# Fitting a nanobody to a Bacillales thiol-disulfide oxidoreductase

The surface this nanobody covers runs along a glutamate-rich loop near the start of a Bacillales thiol-disulfide oxidoreductase, crosses a hydrophobic patch formed by loops and strands, and reaches a loop near the far end of the chain. All structures and binding effects described here are computed, and none has been measured in a laboratory.

Target sequence: MKIRNPMPPLEGEEVILNEHKFERQIEGRLVLIYFWSISCKQCEGSLVKLNELKQIFRSKLNILTVHMPRAEKDKAMDPIKDKIENLAIPFPVFVDSELKISDAFQNQIVPAFYLFDQEGLLRFYKVGLMSTKQLEQKISRII

Starting nanobody: DVQLVESGGGLVQPGGSLRLSCAASESVSPRSVMAWYRQGPGEQRELVAVITSSGSATYADSVKGRFTISRDNAKNMVYLLMSNLRPEDTAVYYCNRLFGRPWGQGTQVTVSS

Modelled complex:
């Protein structure tokens, strides 16, 4: 991915989990795409921080997540559903078991963060851990 | 370069039905997550329904039980069957990839009492 590239297609062969968490208002909002895996313990801490970030920006930011498997065992649907419930994840979860979304983003590692502006263009990305404060600062500069 | 063509809108009485169609160009992958959106008078465009390539669908609460999204991947077509239409469903309806750009022209649906 390069800065100012449009968001790649969100391809999915399965049900989007937590789909009731989709917000209907999309136009005029920033979109943060977060890649994680059930086998990634460090990813869990970032999910909590993303909820804090959502509370700061509210109607200015939509957050979507992509479950990217790191091994074949990560593709099992019931463990993914259990993790979503146990962590009370408040965002939609695209199950990317065939790595279609991950490949389109050219993303190979979790956790990862991709921030798109109101026109759907990439403004920032980070592969690896990132603090809520750093994300907040990046978002504030675009809004 | 037009990538999406919406059709099937029109004027209908409350309680009526319409079927919207979306023809996606070859540049839109039939494996893309597709959506219908609508924009009412003086409103922002909002998400109405989402469908995965396997046919799994979700709906806005305001249309649940009345609208059905479907797709034909071989023809790269997406449909919205709207039943029990209400005046508040009056809008321009747009089809796109989920979070996709640019927008087509849309198709007008007018529900007049």
């Amino acid at each position: 991915m390069k800065i100012r590239n449009p968001m790649p297609p969100l391809e999915g062969e399965e049900v989007i989990l937590n789909e009731h968490k989709f917000e209907r208002q999309i136009e005029g909002r920033l979109v943060l795409i977060y890649f994680w895996s059930i086998s990634c313990k460090q990813c869990e801490g970032s999910l909590v921080k993303l909820n804090e970030l959502k509370q700061i920006f509210r109607s200015k930011l939509n957050i979507l997540t992509v479950h990217m498997p790191r091994a074949e065992k990560d593709k099992a649907m019931d463990p993914i559903k259990d993790k979503i419930e146990n962590l009370a994840i408040p965002f939609p979860v695209f199950v990317d078991s065939e790595l279609k979304i991950s490949d389109a983003f050219q993303n190979q590692i979790v956790p990862a963060f991709y921030l798109f502006d109101q026109e759907g263009l990439l403004r920032f990305y980070k592969v690896g851990l990132m603090s809520t404060k750093q994300l907040e600062q990046k978002i504030s500069r675009i809004i | 370069d037009v990538q999406l063509v919406e059709s099937g809108g029109g004027l209908v009485q409350p309680g009526g039905s319409l079927r919207l169609s979306c023809a996606a160009s070859e540049s839109v992958s039939p494996r893309s997550v597709m959506a219908w959106y609508r924009q009412g008078p003086g409103e922002q465009r909002e998400l109405v329904a989402v469908i995965t390539s396997s046919g799994s669908a979700t709906y806005a609460d305001s249309v649940k039980g009345r609208f059905t999204i479907s797709r034909d991947n071989a023809k790269n077509m997406v449909y919205l069957l709207m039943s029990n239409l209400r005046p508040e469903d009056t809008a321009v309806y747009y089809c796109n990839r989920l979070f996709g750009r640019p927008w087509g022209q849309g198709t007008q649906v007018t529900v007049s009492s």

Residues are numbered sequentially along each chain, with no antibody numbering scheme. Each round makes one swap in the nanobody and compares it with the running best, initially the starting design.

## Round 1: arginine 101 to glycine

Problem: Can CDR3, the third binding loop, do without this arginine?

Solution: Predicted binding is greatly reduced, and the swap is dropped. Arg101 rests against the target's Glu119 and hydrogen bonds to the backbone of Gln118 and Glu119. With glycine, no reliable pose emerges. Losing a long, positive side chain beside an acidic residue may be the cause.

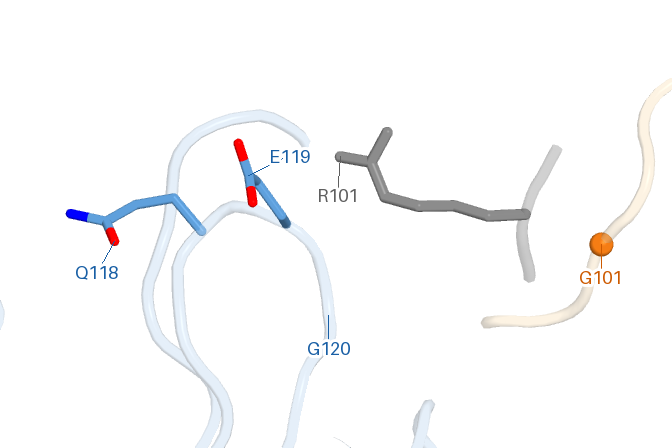
Arginine 101 to glycine near Gln118, Glu119 and Gly120, with the old side chain in gray, the new in orange and target residues in blue. Dashes in these pictures mark polar contacts in a single prediction; the text goes by what most predictions agree on, which may be fewer bonds.

## Round 2: arginine 97 to serine

Problem: What happens when another CDR3 arginine becomes small and polar?

Solution: Computed binding goes down, so Arg97 stays. Its long side chain lies against the target's Pro9, whereas serine makes no consistent contact, probably because it cannot reach.

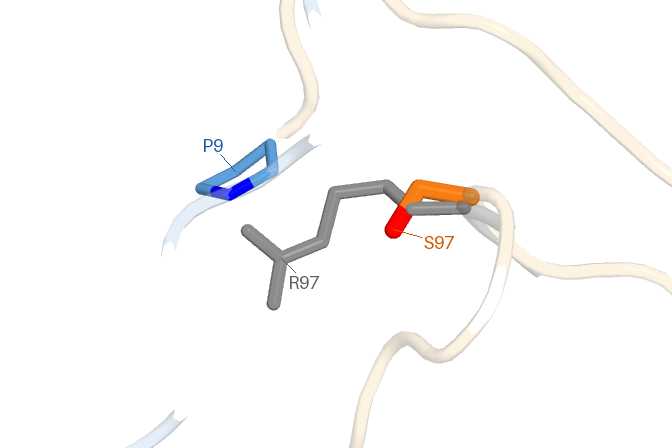
Arginine 97 to serine beside the target's Pro9.

## Round 3: valine 33 to tyrosine

Problem: How does an aromatic ring fare in CDR1?

Solution: Predicted binding is improved, making this the running best. Valine touches the target's Leu10 and shares a backbone hydrogen bond with it. Tyrosine keeps both and extends across Glu11, Gly12, Ile16 and Phe94, so its broad ring likely helps by covering more surface. Elsewhere, the nanobody's Phe99 gains contact with the target's Phe22, while its Thr52 leaves Ile16.

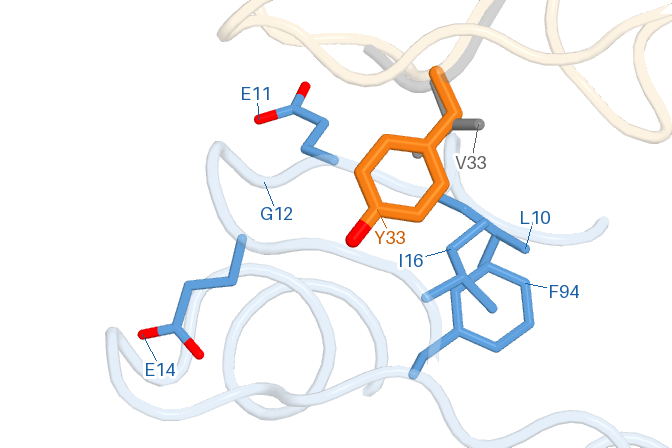
Valine 33 to tyrosine among the target's Leu10, Glu11, Gly12, Ile16 and Phe94.

## Round 4: serine 54 to alanine

Problem: Does this hydroxyl in CDR2 matter?

Solution: Predicted binding is essentially unchanged, and the running best stands. Alanine still touches the target's Glu13 but loses serine's hydrogen bond to that residue's backbone, suggesting the bond contributes little overall.

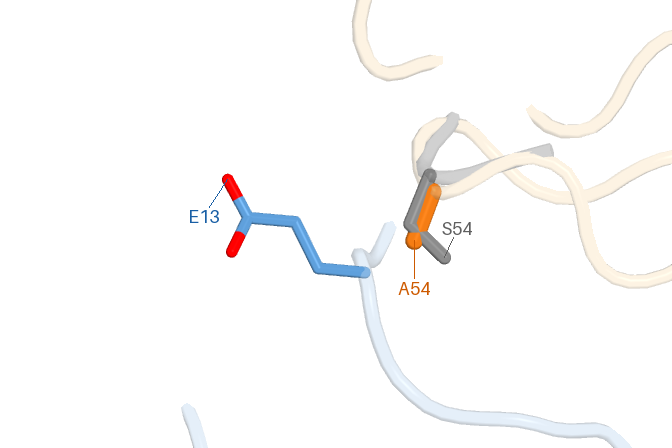
Serine 54 to alanine beside the target's Glu13.

## Round 5: serine 53 to asparagine

Problem: What does a larger polar group do one position earlier?

Solution: The swap is predicted to diminish binding and is discarded. Ser53 hydrogen bonds to the backbone of the target's Gly12 and Glu13. Asparagine retains a bond to Gly12 but loses the backbone-to-backbone pairing there and the bond to Glu13. Contacts with the target's Glu98, Phe22 and Glu119 also disappear, so the extra bulk may shift the nanobody.

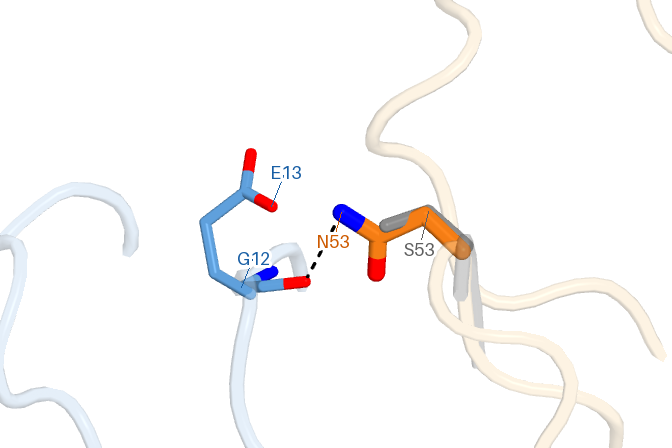
Serine 53 to asparagine near the target's Gly12 and Glu13.

## Round 6: serine 32 to glycine

Problem: Is this small CDR1 side chain dispensable?

Solution: Computed binding drops, and serine is retained. Either residue only grazes the target around Leu10 and Glu11, so direct contacts do not explain the result. However, the nanobody's Ser53 loses bonds to the target's Gly12 and Glu13, and its Arg101 no longer rests on Glu119. Perhaps serine steadies the loop.

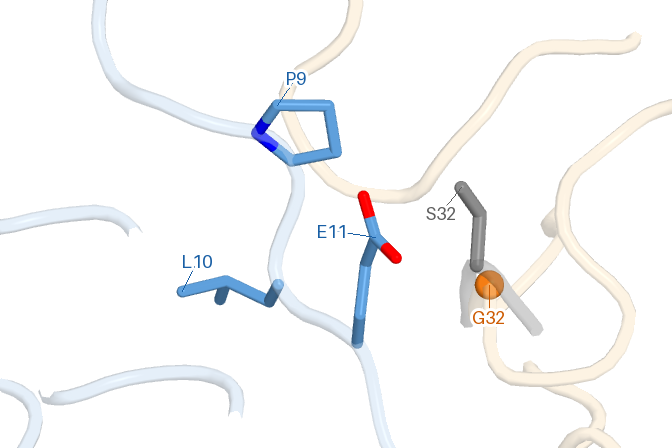
Serine 32 to glycine near the target's Pro9, Leu10 and Glu11.

## Round 7: tyrosine 33 to glycine

Problem: What if this CDR1 position has no side chain?

Solution: This is predicted to destabilize the complex severely, so tyrosine remains. Its contacts from the target's Leu10 across to Phe94 give way to an uncertain pose. Glycine could in principle keep the backbone hydrogen bond, which suggests side-chain packing matters too.

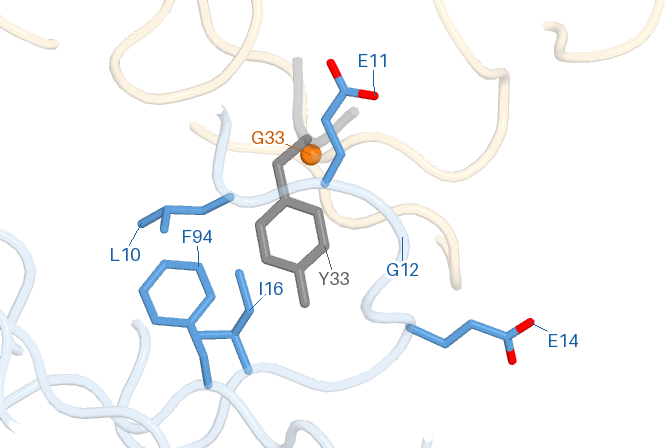
Tyrosine 33 to glycine facing the target's Leu10, Gly12, Ile16 and Phe94.

## Round 8: serine 54 to glycine

Problem: How does CDR2 respond to a more flexible residue?

Solution: Computed binding goes up, and the swap joins the running best. Glycine gives up serine's hydrogen bond and merely brushes the target's Gly12 and Glu13. The nanobody's Thr52 now bonds to the Glu13 backbone and regains Ile16, although its Phe99 leaves Phe22. Since alanine made no difference, the benefit probably comes from backbone shapes that glycine adopts more easily.

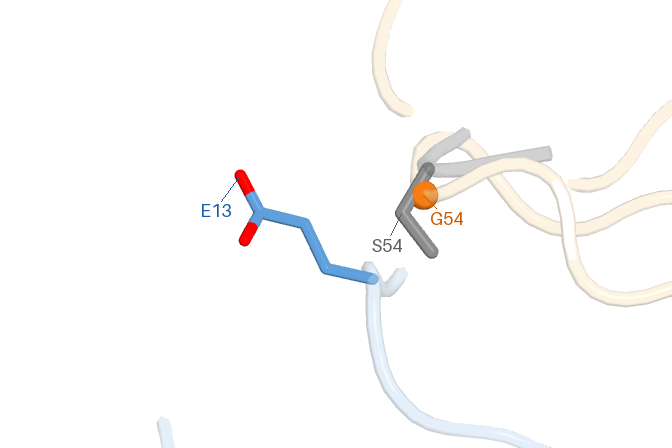
Serine 54 to glycine beside the target's Glu13.

## Round 9: phenylalanine 99 to tyrosine

Problem: What does adding a hydroxyl to this CDR3 ring do?

Solution: The swap is predicted to boost binding and is carried forward. Phenylalanine sits against the target's Met7, Leu10, Ile26 and Leu64. Tyrosine keeps Ile26 and Leu64, trades the others for Val31, and hydrogen bonds to Asn62. That polar partner in an otherwise greasy pocket plausibly explains the gain. Meanwhile, the nanobody's Thr52 settles against the target's Glu13 as Ser53 loses its bond there.

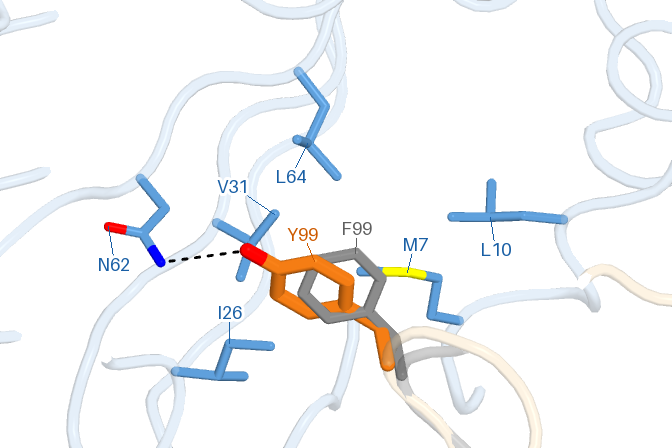
Phenylalanine 99 to tyrosine among the target's Met7, Leu10, Ile26, Val31, Asn62 and Leu64.

## Round 10: leucine 98 to tryptophan

Problem: Does the neighboring CDR3 position take a bigger hydrophobic residue?

Solution: Predicted binding falls sharply, and leucine stays. Both residues touch the target's Leu10, Phe22 and Phe94. With tryptophan, though, the nanobody's Arg31 loses its salt bridge to Glu13, Thr52 loses its bond there, and Tyr33 switches its bond from Glu11 to Glu13. The bulky ring may push neighboring loops out of alignment.

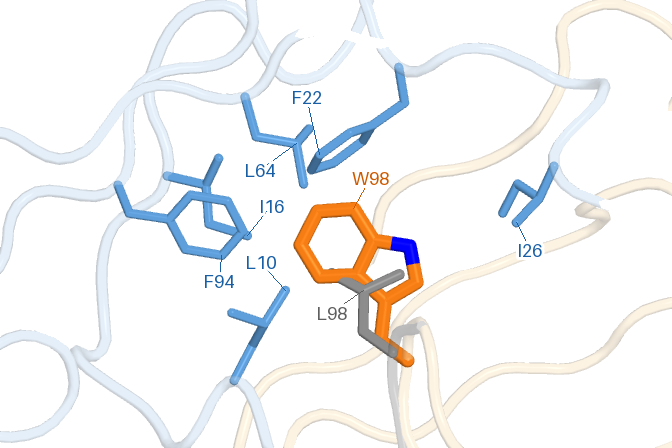
Leucine 98 to tryptophan near the target's Leu10, Phe22 and Phe94.

## Round 11: tyrosine 33 to arginine

Problem: How does a positive charge compare with the CDR1 ring?

Solution: Computed binding goes down steeply, leaving the running best intact. Arginine hydrogen bonds to the backbone of the target's Leu10, Glu11 and Glu14, but loses tyrosine's backbone-to-backbone pairing with Leu10 and its contact with Ile16. In CDR2, Thr52 and Ser56 let go of the target's Ile16 and Val15. Despite the nearby glutamates, this spot appears to prefer uncharged packing.

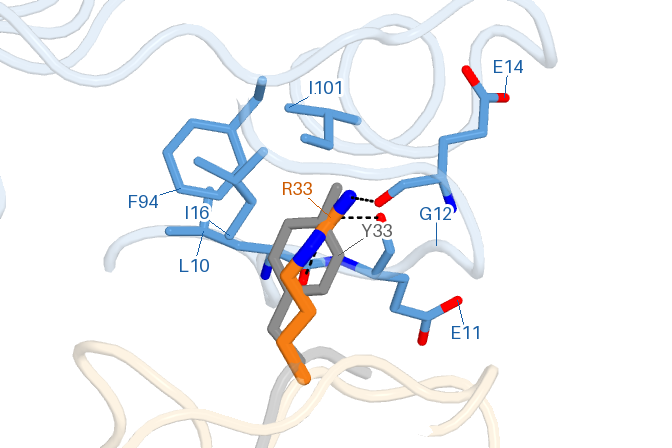
Tyrosine 33 to arginine near the target's Leu10, Glu11, Glu14, Ile16 and Phe94.

## Round 12: leucine 98 to aspartate

Problem: What does a short, acidic residue do here in CDR3?

Solution: A large loss of binding is predicted, and the swap is set aside. Leucine nestles against the target's Leu10, Phe22 and Phe94, while the aspartate variant has no dependable pose. Burying a charge among these residues would likely cost favorable contact with water and give little back.

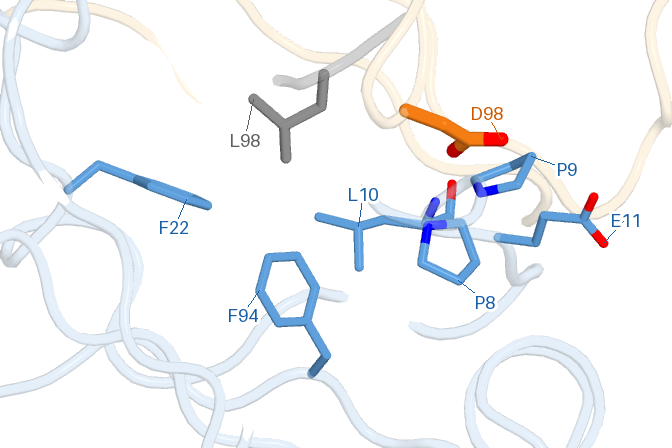
Leucine 98 to aspartate, laid onto the earlier design's pose, near the target's Leu10, Phe22 and Phe94.

## Round 13: tyrosine 99 to proline

Problem: How does CDR3 respond to a rigid backbone at this position?

Solution: Predicted binding is much reduced, so Tyr99 is kept. No trustworthy pose is found. Proline probably cannot match tyrosine's reach to the target's Ile26, Val31 and Leu64, has no hydroxyl for Asn62, and may distort the loop.

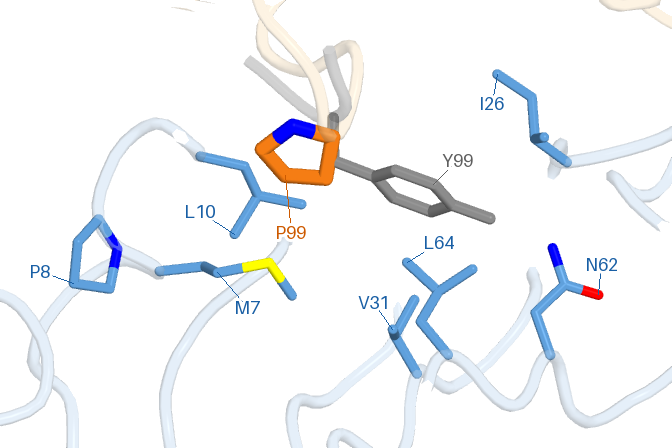
Tyrosine 99 to proline facing the target's Ile26, Val31, Asn62 and Leu64.

## Round 14: tyrosine 99 to tryptophan

Problem: What about a larger ring in the same place?

Solution: The swap is predicted to destabilize the complex greatly and is not kept. Tryptophan adds the target's Met7 and Phe22 to tyrosine's hydrophobic partners but loses the Asn62 bond. The nanobody's Leu47 and Thr52 also part from the target's Ile26 and Ile16, and Tyr33 loses its Glu11 bond. Phenylalanine manages without the Asn62 bond, so crowding probably contributes.

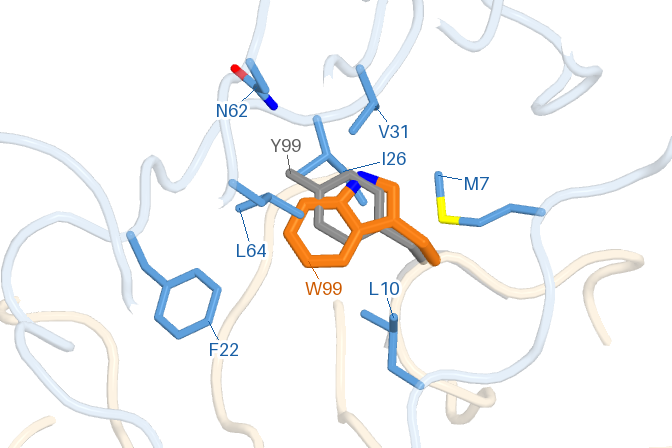
Tyrosine 99 to tryptophan among the target's Met7, Phe22, Ile26, Val31, Asn62 and Leu64.

## Round 15: arginine 101 to lysine

Problem: Are the two positive residues interchangeable in CDR3?

Solution: Computed binding holds about level, and arginine stays. Lysine only skims the target's Gln118 and Glu119, without arginine's hydrogen bonds. Given the glycine result, length or positive charge seems to matter more than those bonds.

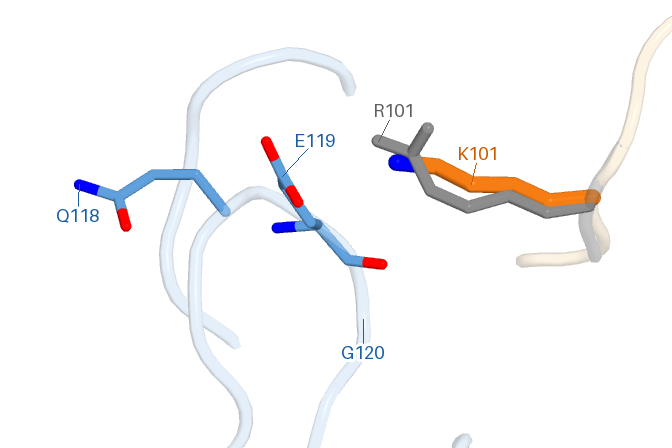
Arginine 101 to lysine near the target's Gln118, Glu119 and Gly120.

## Round 16: serine 53 to glycine

Problem: What does another glycine do in CDR2?

Solution: Predicted binding is about the same, so the swap is not adopted. Glycine loses serine's side-chain bond to the target's Gly12 but preserves the backbone pairing that asparagine disrupted. The nanobody's Thr52 moves from the target's Glu13 to Glu14, and Tyr33 loses its Glu11 bond. Small size appears to be enough here.

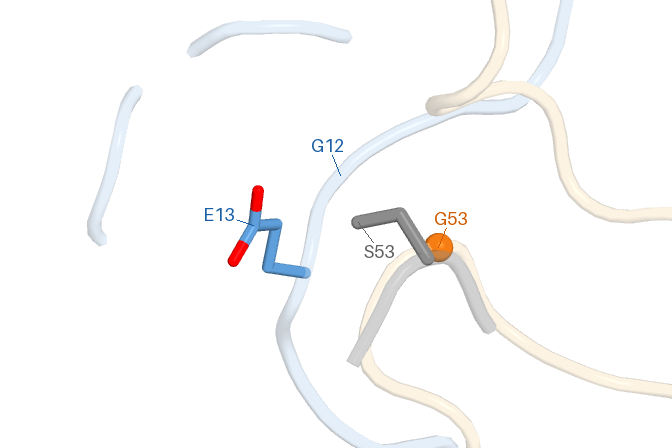
Serine 53 to glycine near the target's Gly12 and Glu13.

## The overall best design

The best design comes from round 9 and combines valine 33 to tyrosine, serine 54 to glycine and phenylalanine 99 to tyrosine. Its predicted binding is greatly improved over the start, and its interface is modelled with confidence.

Final nanobody: DVQLVESGGGLVQPGGSLRLSCAASESVSPRSYMAWYRQGPGEQRELVAVITSGGSATYADSVKGRFTISRDNAKNMVYLLMSNLRPEDTAVYYCNRLYGRPWGQGTQVTVSS

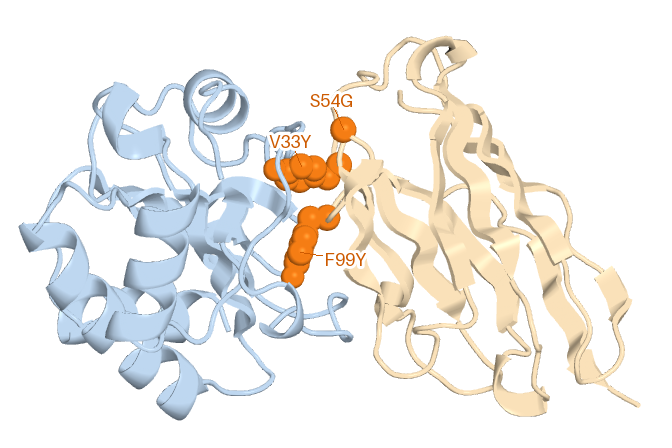
The final complex, with the target in pale blue, the nanobody in pale orange and side chains that differ from the start as orange spheres.

## What this target wants from a binder

The predictions favor closely fitted side chains on the hydrophobic patch. The nanobody's Tyr33 spans the target's Leu10, Ile16 and Phe94, its Leu98 meets Leu10, Phe22 and Phe94, and its Tyr99 packs against Ile26, Val31 and Leu64 while bonding to Asn62.

Along the target's glutamate-rich loop, they favor serine at nanobody position 32, a small residue at 53 and glycine at 54. Arginine suits 97, and either arginine or lysine suits 101. The nanobody's Arg31, Arg45 and Glu46 form salt bridges with the target's Glu13 and Glu98, Glu27 and Arg24 respectively, though no swap tests them.

The predictions argue against tryptophan at nanobody positions 98 and 99, arginine at 33, aspartate at 98, proline at 99, asparagine at 53, serine at 97, and glycine at 32, 33 or 101. Extra contacts appear worthwhile only when the rest of the interface stays well seated.